# Side-chain swaps in a nanobody against a Bacillota protein

The target is the large polyvalent protein associated domain-containing protein from Bacillota.

Target sequence: MKSTIVQSNSFEANRFKTISDFKDCMRWHGEVEFEWNGKNYSITHPDKISISEANKQETEKLCSTADEALEYKVGDDRLRDVITQVTVWSRTI

Starting nanobody, numbered sequentially along the chain: DVQLQESGGGLVQAGGSLRLSCAASGSTLTDYNTGWWRQAPGKEREFVARISLFGRTELADSVKGRFTISIDSAENTLALQMNRLKPEDTAVYYCFAFRGVEYWGQGTQVTVSS

Folding the sequences together gives this model.
Amino acid sequence: MKSTIVQSNSFEANRFKTISDFKDCMRWHGEVEFEWNGKNYSITHPDKISISEANKQETEKLCSTADEALEYKVGDDRLRDVITQVTVWSRTI
Amino acid sequence: DVQLQESGGGLVQAGGSLRLSCAASGSTLTDYNTGWWRQAPGKEREFVARISLFGRTELADSVKGRFTISIDSAENTLALQMNRLKPEDTAVYYCFAFRGVEYWGQGTQVTVSS
């Protein structure tokens, strides 16, 4: 018999379960650090939404809306297509 | 800026235990996402265990039930308790911290003899 244990303090609890969850986070100026395919990314909100790959300032994109942020490329993937699958290290909202 | 220094590595027989420590200076570790990665000769660096900002944890499947990760906020150190060690755990273990910028320690060697 296989049993499932849900751990409330795991990284799974941080995962964005829907695109709407991500948009809510952006609307309330949430900051996010996440991993996709072995690369780390940061989302901050100084004035606009800022997304960049860790240690690569040249990859920063400033977005006025969550929908613009969702078009950001993480490797070969659009963030929109993978945002519910990324490993979320942390998010403030 | 954060500086990370690992210690506690060494030679241990299979089935034994080691405790790795990572001392941080220049910043407070609880303000960072932190973790341990390891690299065996001829292989890519691989994830071992991590603690996110705000305290969530994850361990690689290969070490679940044997390894424990923790932060001692008073000592500002990240620890990895390694029990029931196996020869395949032999590697250089690296401390890692991430918040916008990634920081890596220089590594500590763990060698598990059969």
């Amino acid at each position: 018999m296989k049993s499932t244990i849900v751990q409330s303090n795991s990284f799974e609890a941080n995962r964005f379960k829907t695109i709407s969850d991500f948009k809510d986070c952006m609307r309330w100026h949430g900051e996010v650090e996440f991993e996709w395919n072995g690369k780390n990314y940061s989302i901050t909100h100084p004035d606009k939404i800022s997304i960049s790959e860790a240690n690569k300032q040249e990859t920063e994109k400033l977005c006025s809306t969550a929908d613009e942020a969702l078009e950001y490329k993480v490797g070969d993937d659009r963030l929109r297509d993978v945002i519910t699958q990324v490993t979320v290290w942390s998010r403030t909202i | 800026d954060v500086q990370l220094q690992e210690s506690g590595g060494g030679l241990v027989q299979a089935g034994g235990s080691l405790r790795l420590s990572c001392a941080a200076s220049g910043s407070t570790l609880t303000d960072y996402n932190t973790g341990w990665w390891r690299q065996a000769p001829g292989k890519e660096r691989e994830f071992v265990a991590r603690i996110s900002l705000f305290g969530r944890t994850e361990l690689a499947d290969s070490v679940k039930g044997r390894f424990t990760i923790s932060i001692d906020s008073a000592e500002n150190t990240l620890a990895l308790q390694m029990n029931r060690l196996k020869p395949e755990d032999t590697a250089v273990y690296y401390c890692f911290a991430f918040r916008g910028v990634e920081y890596w320690g220089q590594g500590t060697q763990v060698t598990v003899s059969s």

All structures here were predicted, and every binding outcome was computed from them rather than measured.

## F54V/R99E/E102G

The nanobody's Phe54 rested on target Ser90 and Thr92, and its Arg99 grazed target Glu33. Its Glu102 hydrogen-bonded to the target's Asn40 and Asn55 and lay against Ala54.

The variant was predicted to bind far worse than the starting design, which remained the reference. No reliable complex emerged. A new negative charge near target Glu33 or the loss of the Glu102 side chain could be responsible.

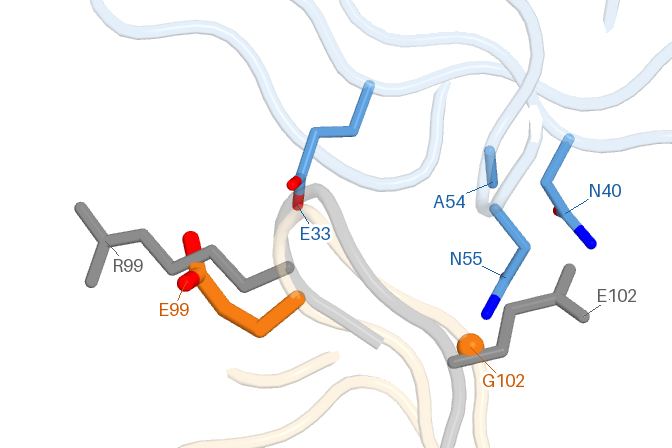
E102G and R99E near target Glu33, Asn40, Ala54 and Asn55, with old side chains gray, new ones orange and target residues blue. Here and below, any dashes link polar atoms that lie close in one sampled model; the discussion ignores those that don't recur across predictions.

## N33H

Asn33 in CDR1 hydrogen-bonded to target Glu33 and touched Trp89.

Benchmarked against the reference, N33H ranked higher for predicted binding and replaced it. Histidine kept both contacts and added a hydrogen bond to target Ser90. Its ring can bridge polar partners while offering a flat face for packing, which probably outweighed the loss of nanobody Ser52's bond to the Trp89 backbone.

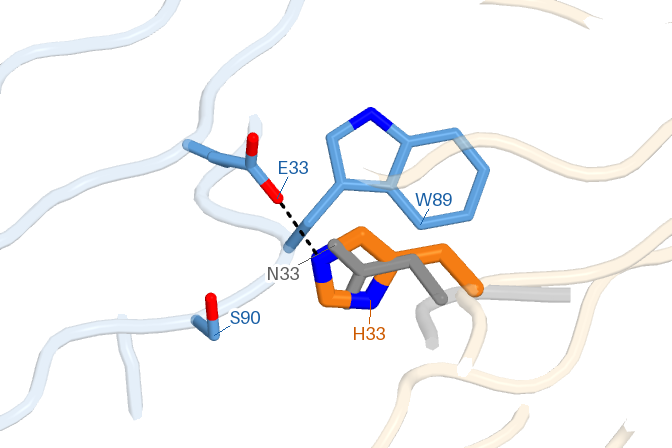
N33H with target Glu33, Trp89 and Ser90.

## E58I/F98M/R99H

Nanobody Glu58 touched target Phe11, Phe98 nestled among target Glu33, Asn40, Ala54 and Trp89, and Arg99 brushed target Glu33.

These swaps were predicted to destabilize the complex severely, leaving its arrangement uncertain. Flexible methionine may have replaced the well-surrounded ring poorly, though no swap was tested alone.

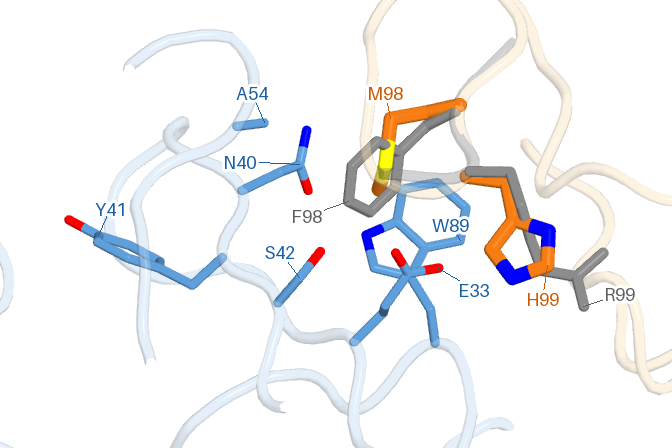
F98M and R99H, overlaid on the earlier pose, near target Glu33, Asn40, Ala54 and Trp89.

## S52D/T57S/R99Y

In CDR2, Ser52 sat against target Phe11 and Trp89, and Thr57 shared a backbone hydrogen bond with target Asn9. Nanobody Arg99 only skimmed target Glu33.

This design was expected to bind far more weakly and could not be placed with confidence. One plausible cost was putting aspartate's charge against two aromatic rings.

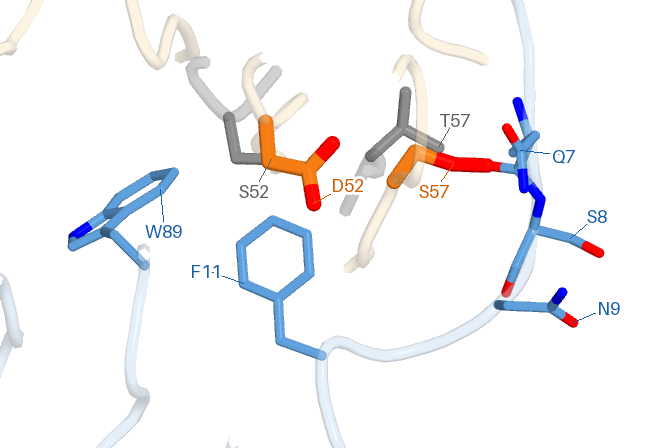
T57S and S52D near target Asn9, Phe11 and Trp89.

## H33L/R50H/S52F

The nanobody's His33 bonded to target Glu33 and Ser90. Its Arg50 formed a salt bridge with target Glu35 and, like Ser52, leaned on target Phe11 and Trp89.

The variant ranked far below the reference for predicted binding, with no dependable pose. Leucine cannot make those hydrogen bonds, histidine is shorter than arginine, and phenylalanine needs much more room than serine. Any of these might have mattered.

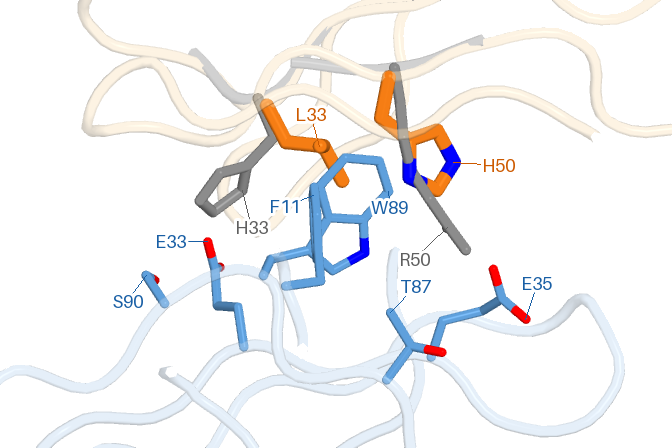
R50H and H33L, overlaid on the earlier pose, with target Phe11, Glu33, Glu35, Trp89 and Ser90.

## R50N

This swap changed only CDR2's Arg50, which spanned target Phe11, Trp89 and Glu35.

The modelled complex was greatly destabilized and had no trustworthy geometry. Short, neutral asparagine presumably could neither cover the rings nor replace the salt bridge.

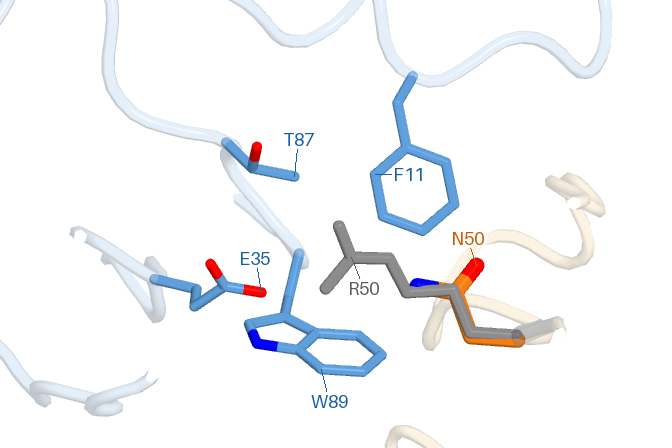
R50N, overlaid on the earlier pose, with target Phe11, Glu35, Thr87 and Trp89.

## F54E/F96N/V101I

Nanobody Phe54 touched target Ser90, Phe96 touched target Trp89, and Val101 lay just within reach of target Asn55.

The variant was predicted to bind better and became the reference. The new residues made only glancing contacts: Glu54 with target Asn14, Asn96 with Asn40, and Ile101 with Asn55. Nanobody Arg50 gained contact with target Thr87, while Ser52 lost Trp89. These changes do not clearly explain the gain, but neither phenylalanine appeared essential.

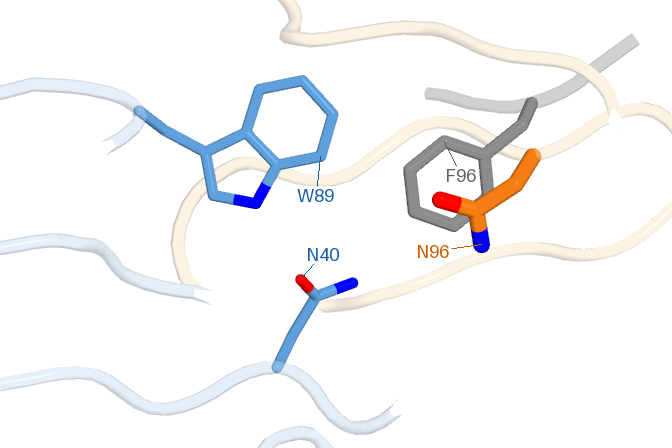
F96N with target Asn40 and Trp89.

## T34N/R56G/F98Y

The nanobody's Thr34 grazed target Trp89. Its Arg56 lay along target Asn9, Ser10, Phe11 and Asn14, bonding to the Ser10 backbone, and Phe98 sat among target Glu33, Asn40, Ala54 and Trp89.

Against the reference, predicted binding ranked far lower. Asn34 remained peripheral, and Tyr98 added hydrogen bonds to target Ser42 and the Tyr41 backbone. Gly56, however, kept only faint contacts, making the missing arginine the likeliest cause.

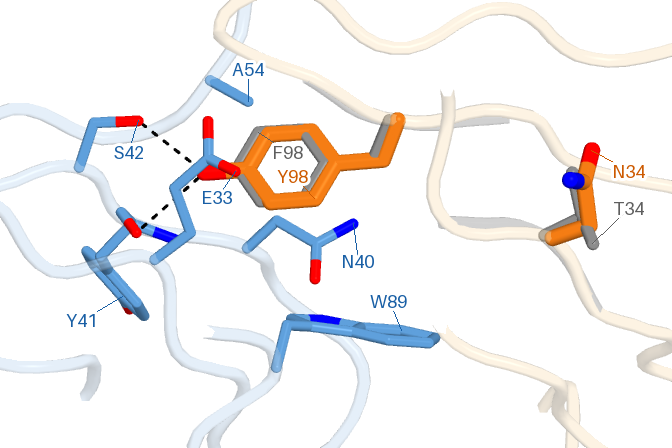
F98Y and T34N near target Glu33, Asn40, Tyr41, Ser42 and Trp89.

## S52T/R56L/G100V

Nanobody Ser52 touched target Phe11, Arg56 followed the target's Asn9 loop, and the Gly100 backbone bonded to target Glu33.

The computed outcome was a much less stable complex. Thr52 reached target Trp89, Val100 kept the backbone bond, and nanobody Arg99 gained a salt bridge to target Glu33. But Leu56 held only target Ser10 and Phe11, with no hydrogen bond, suggesting that greasy bulk could not replace arginine.

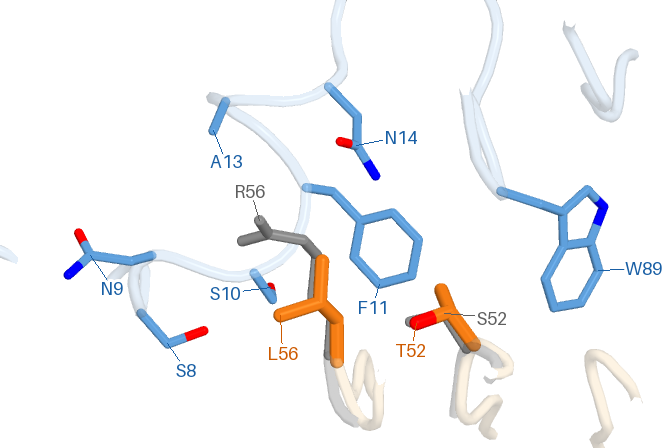
R56L and S52T near target Asn9, Ser10, Phe11, Asn14 and Trp89.

## R56K/F98Y/R99K

Nanobody Arg56 bonded to the target's Ser10 backbone, Phe98 occupied its site by target Trp89, and Arg99 brushed target Glu33.

This variant was predicted to bind worse. Tyr98 again bonded to target Tyr41 and Ser42, and Lys99 formed a salt bridge with target Glu33. Lys56 kept arginine's packing but lost its hydrogen bond. That partial mimicry may explain the milder setback than with glycine or leucine, although tyrosine could have carried its own cost.

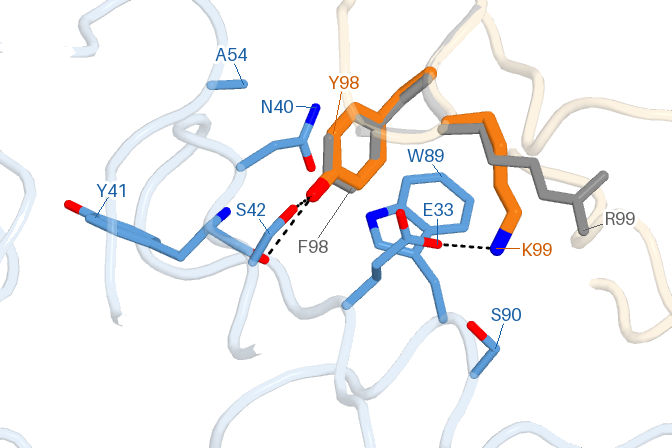
F98Y and R99K near target Glu33, Tyr41, Ser42 and Trp89.

## T57N

In the reference, CDR2's Thr57 only skimmed target Asn9, Ser10 and Phe11.

T57N ranked about equally for predicted binding and was not carried forward. Asn57 made a backbone hydrogen bond with target Asn9, as threonine had earlier, so side-chain identity probably mattered little. Framework Trp37 traded target Trp89 for Glu35 and Gly38.

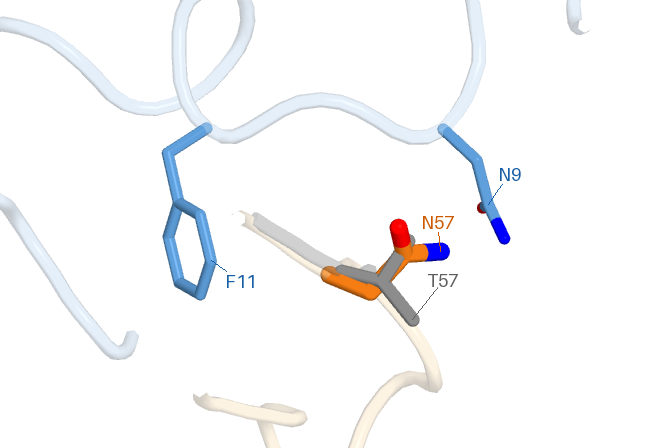
T57N with target Asn9 and Phe11.

## S52R

The nanobody's small Ser52 sat against target Phe11.

Arginine was predicted to destabilize the complex sharply, and no credible pose was found. Crowding seems likely, since nanobody Arg50 and Arg56 already shared that ring, and a third positive charge may have added repulsion.

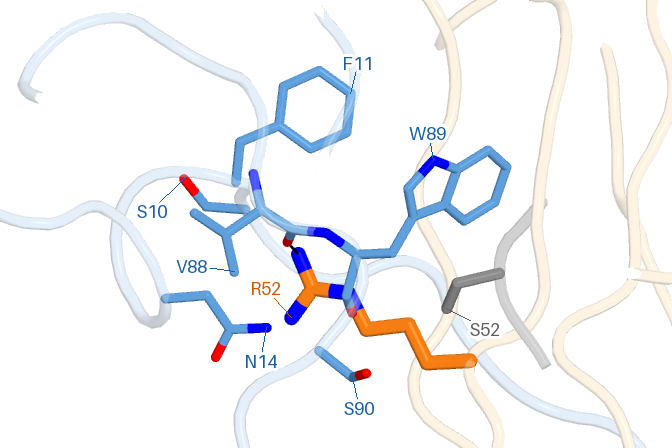
S52R near target Ser10, Phe11, Asn14 and Trp89.

## R50Y/R56K/E102N

Nanobody Arg50 paired with target Glu35, Arg56 bonded to target Ser10, and Glu102 bonded to target Asn40 and Asn55.

The design was expected to bind far worse, and its placement was unresolved. Tyrosine could not supply the salt bridge, a plausible cause given R50N, though the other swaps may have contributed.

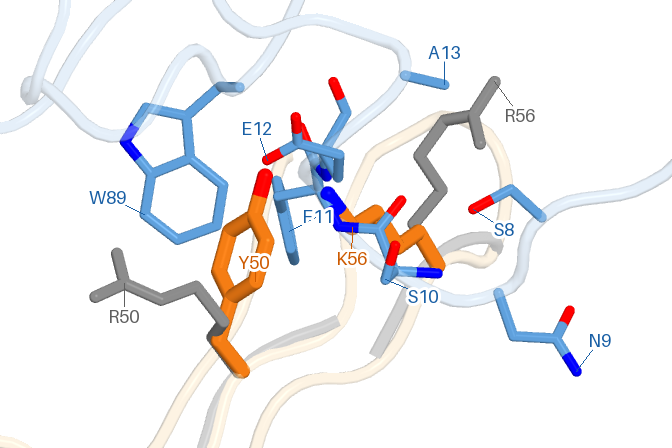
R56K and R50Y, overlaid on the earlier pose, near target Asn9, Ser10, Phe11 and Trp89.

## L53T/N96L/E102Q

Nanobody Leu53 had no consistent partner, and Asn96 grazed target Asn40. Glu102 touched target Ala54 and bonded to Asn40 and, through backbone, Asn55.

The variant ranked higher for predicted binding and became the reference. Leu96 settled against target Trp89, Gln102 preserved glutamate's contacts, and Thr53 remained unengaged. Nanobody Arg99 also formed a salt bridge with target Glu33. Added hydrophobic packing and one less negative charge may both have helped, but their effects were not separated.

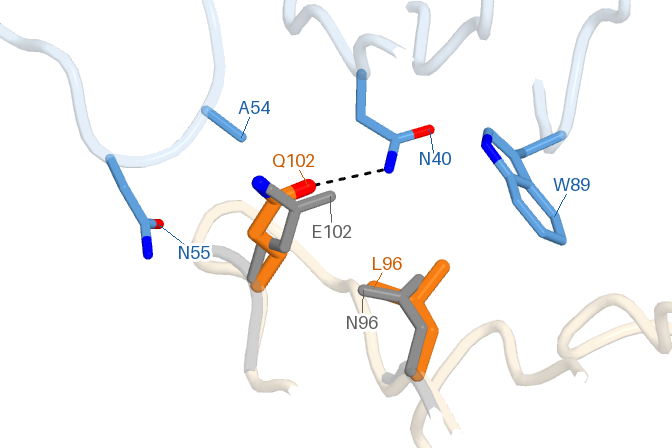
E102Q and N96L with target Asn40, Ala54, Asn55 and Trp89.

## H33A

CDR1's His33 bonded to target Glu33 and Ser90 while resting on Trp89.

Alanine was computed to weaken the complex drastically, leaving no well-defined pose. A methyl group offers no hydrogen bonds and little surface, which probably explains why it fared so much worse than histidine.

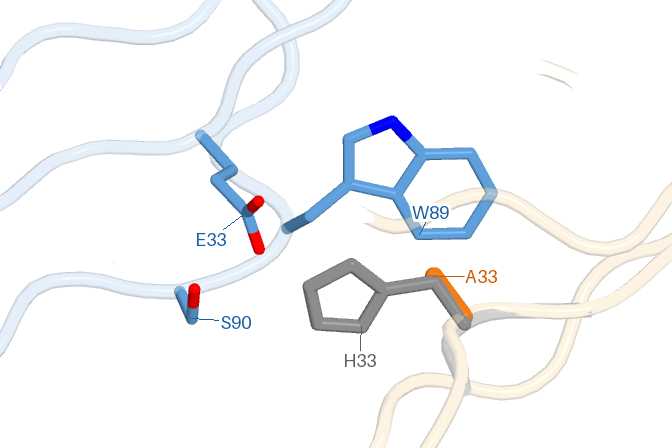
H33A, overlaid on the earlier pose, with target Glu33, Trp89 and Ser90.

## R56H/L96W/F98Y

Nanobody Arg56 now bonded to the backbones of target Ser8 and Ser10, while Leu96 and Phe98 both touched target Trp89.

The variant was predicted to bind far worse and yielded no convincing complex. Histidine may have fallen short of the loop, or two enlarged side chains may have crowded Trp89.

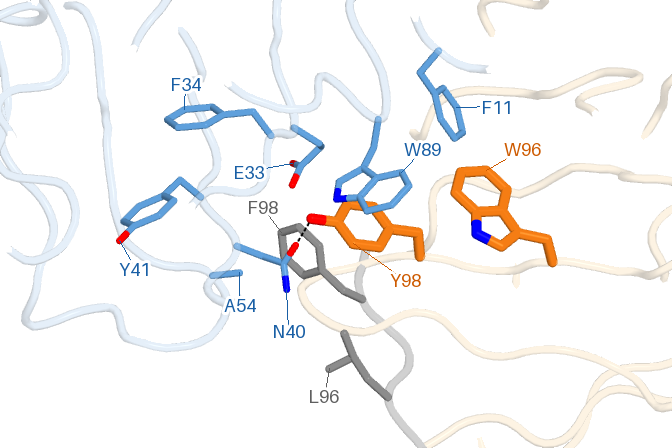
F98Y and L96W near target Glu33, Asn40, Tyr41 and Trp89.

## R50P/T57P/L96E

The nanobody's Arg50 paired with target Glu35, Thr57 shared a backbone bond with target Asn9, and Leu96 lay on target Trp89.

Predicted binding fell far below the reference, with the pose left in doubt. Proline removes the salt bridge, lacks a backbone NH and could distort CDR2, while glutamate puts charge against the target's tryptophan. All were plausible costs.

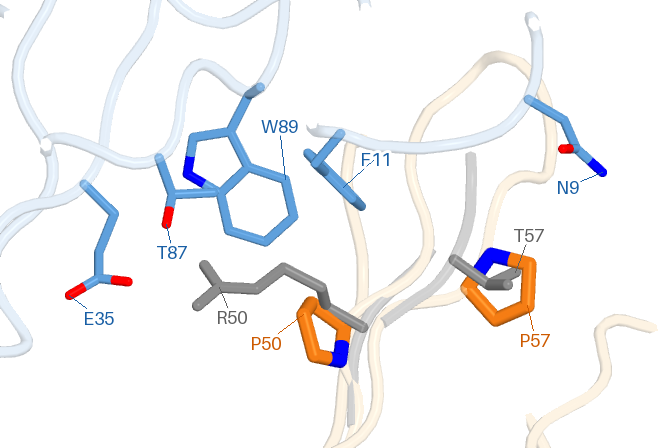
R50P and T57P, overlaid on the earlier pose, with target Asn9, Phe11, Glu35 and Trp89.

## R50M/G55T/Q102E

Nanobody Arg50 touched target Phe11, Thr87 and Trp89 besides pairing with Glu35. Gly55 skimmed target Asn9, and Gln102 bonded to target Asn40 and Asn55.

These swaps greatly destabilized the predicted complex. Thr55 stayed peripheral, Glu102 kept both bonds, and Leu96 lost contact with target Trp89. Met50 preserved arginine's packing but not its salt bridge, suggesting that charge mattered as well as shape.

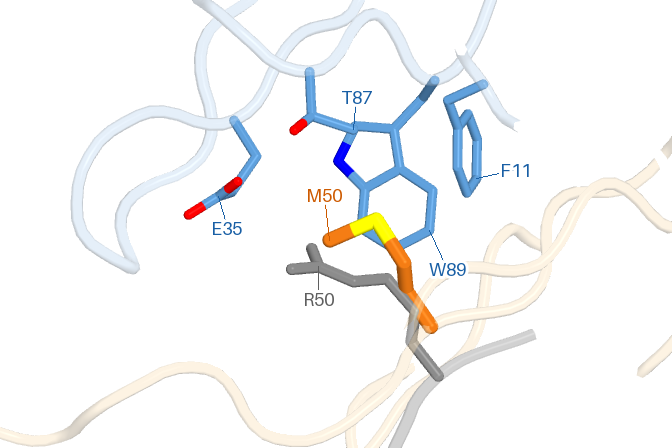
R50M with target Phe11, Glu35, Thr87 and Trp89.

## What this target wants

The best design carried N33H/L53T/F54E/F96L/V101I/E102Q relative to the start. It was predicted to bind far better, with a confidently modelled interface.

Final sequence: DVQLQESGGGLVQAGGSLRLSCAASGSTLTDYHTGWWRQAPGKEREFVARISTEGRTELADSVKGRFTISIDSAENTLALQMNRLKPEDTAVYYCLAFRGIQYWGQGTQVTVSS

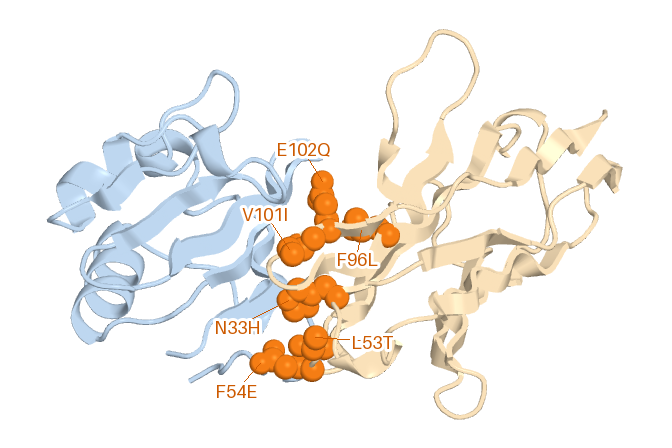
The final complex, with the target pale blue, the nanobody pale orange and side chains that differ from the start as orange spheres.

The predictions favor a binder that surrounds target Phe11 and Trp89 while satisfying the polar groups nearby. Single swaps give the firmest guidance: histidine at nanobody position 33 to bridge target Glu33 and Ser90, arginine at 50 to cover both rings and pair with Glu35, and serine rather than bulky arginine at 52.

Combined swaps point more tentatively to nanobody Arg56 for the target's Ser8–Ser10 backbone, and to Leu96 and Phe98 against Trp89. Nanobody Arg99 and the Gly100 backbone meet target Glu33, and Gln102 supplies a neutral partner for target Asn40. Nanobody positions 53, 54 and 101 contribute little direct contact, and 57 accepts asparagine.

The changes to avoid are those that remove either CDR2 arginine, strip the polar ring from position 33 or crowd position 52. Extra hydrogen bonds alone were no guarantee: every design with Tyr98 was predicted to bind worse, although each also lacked Arg56.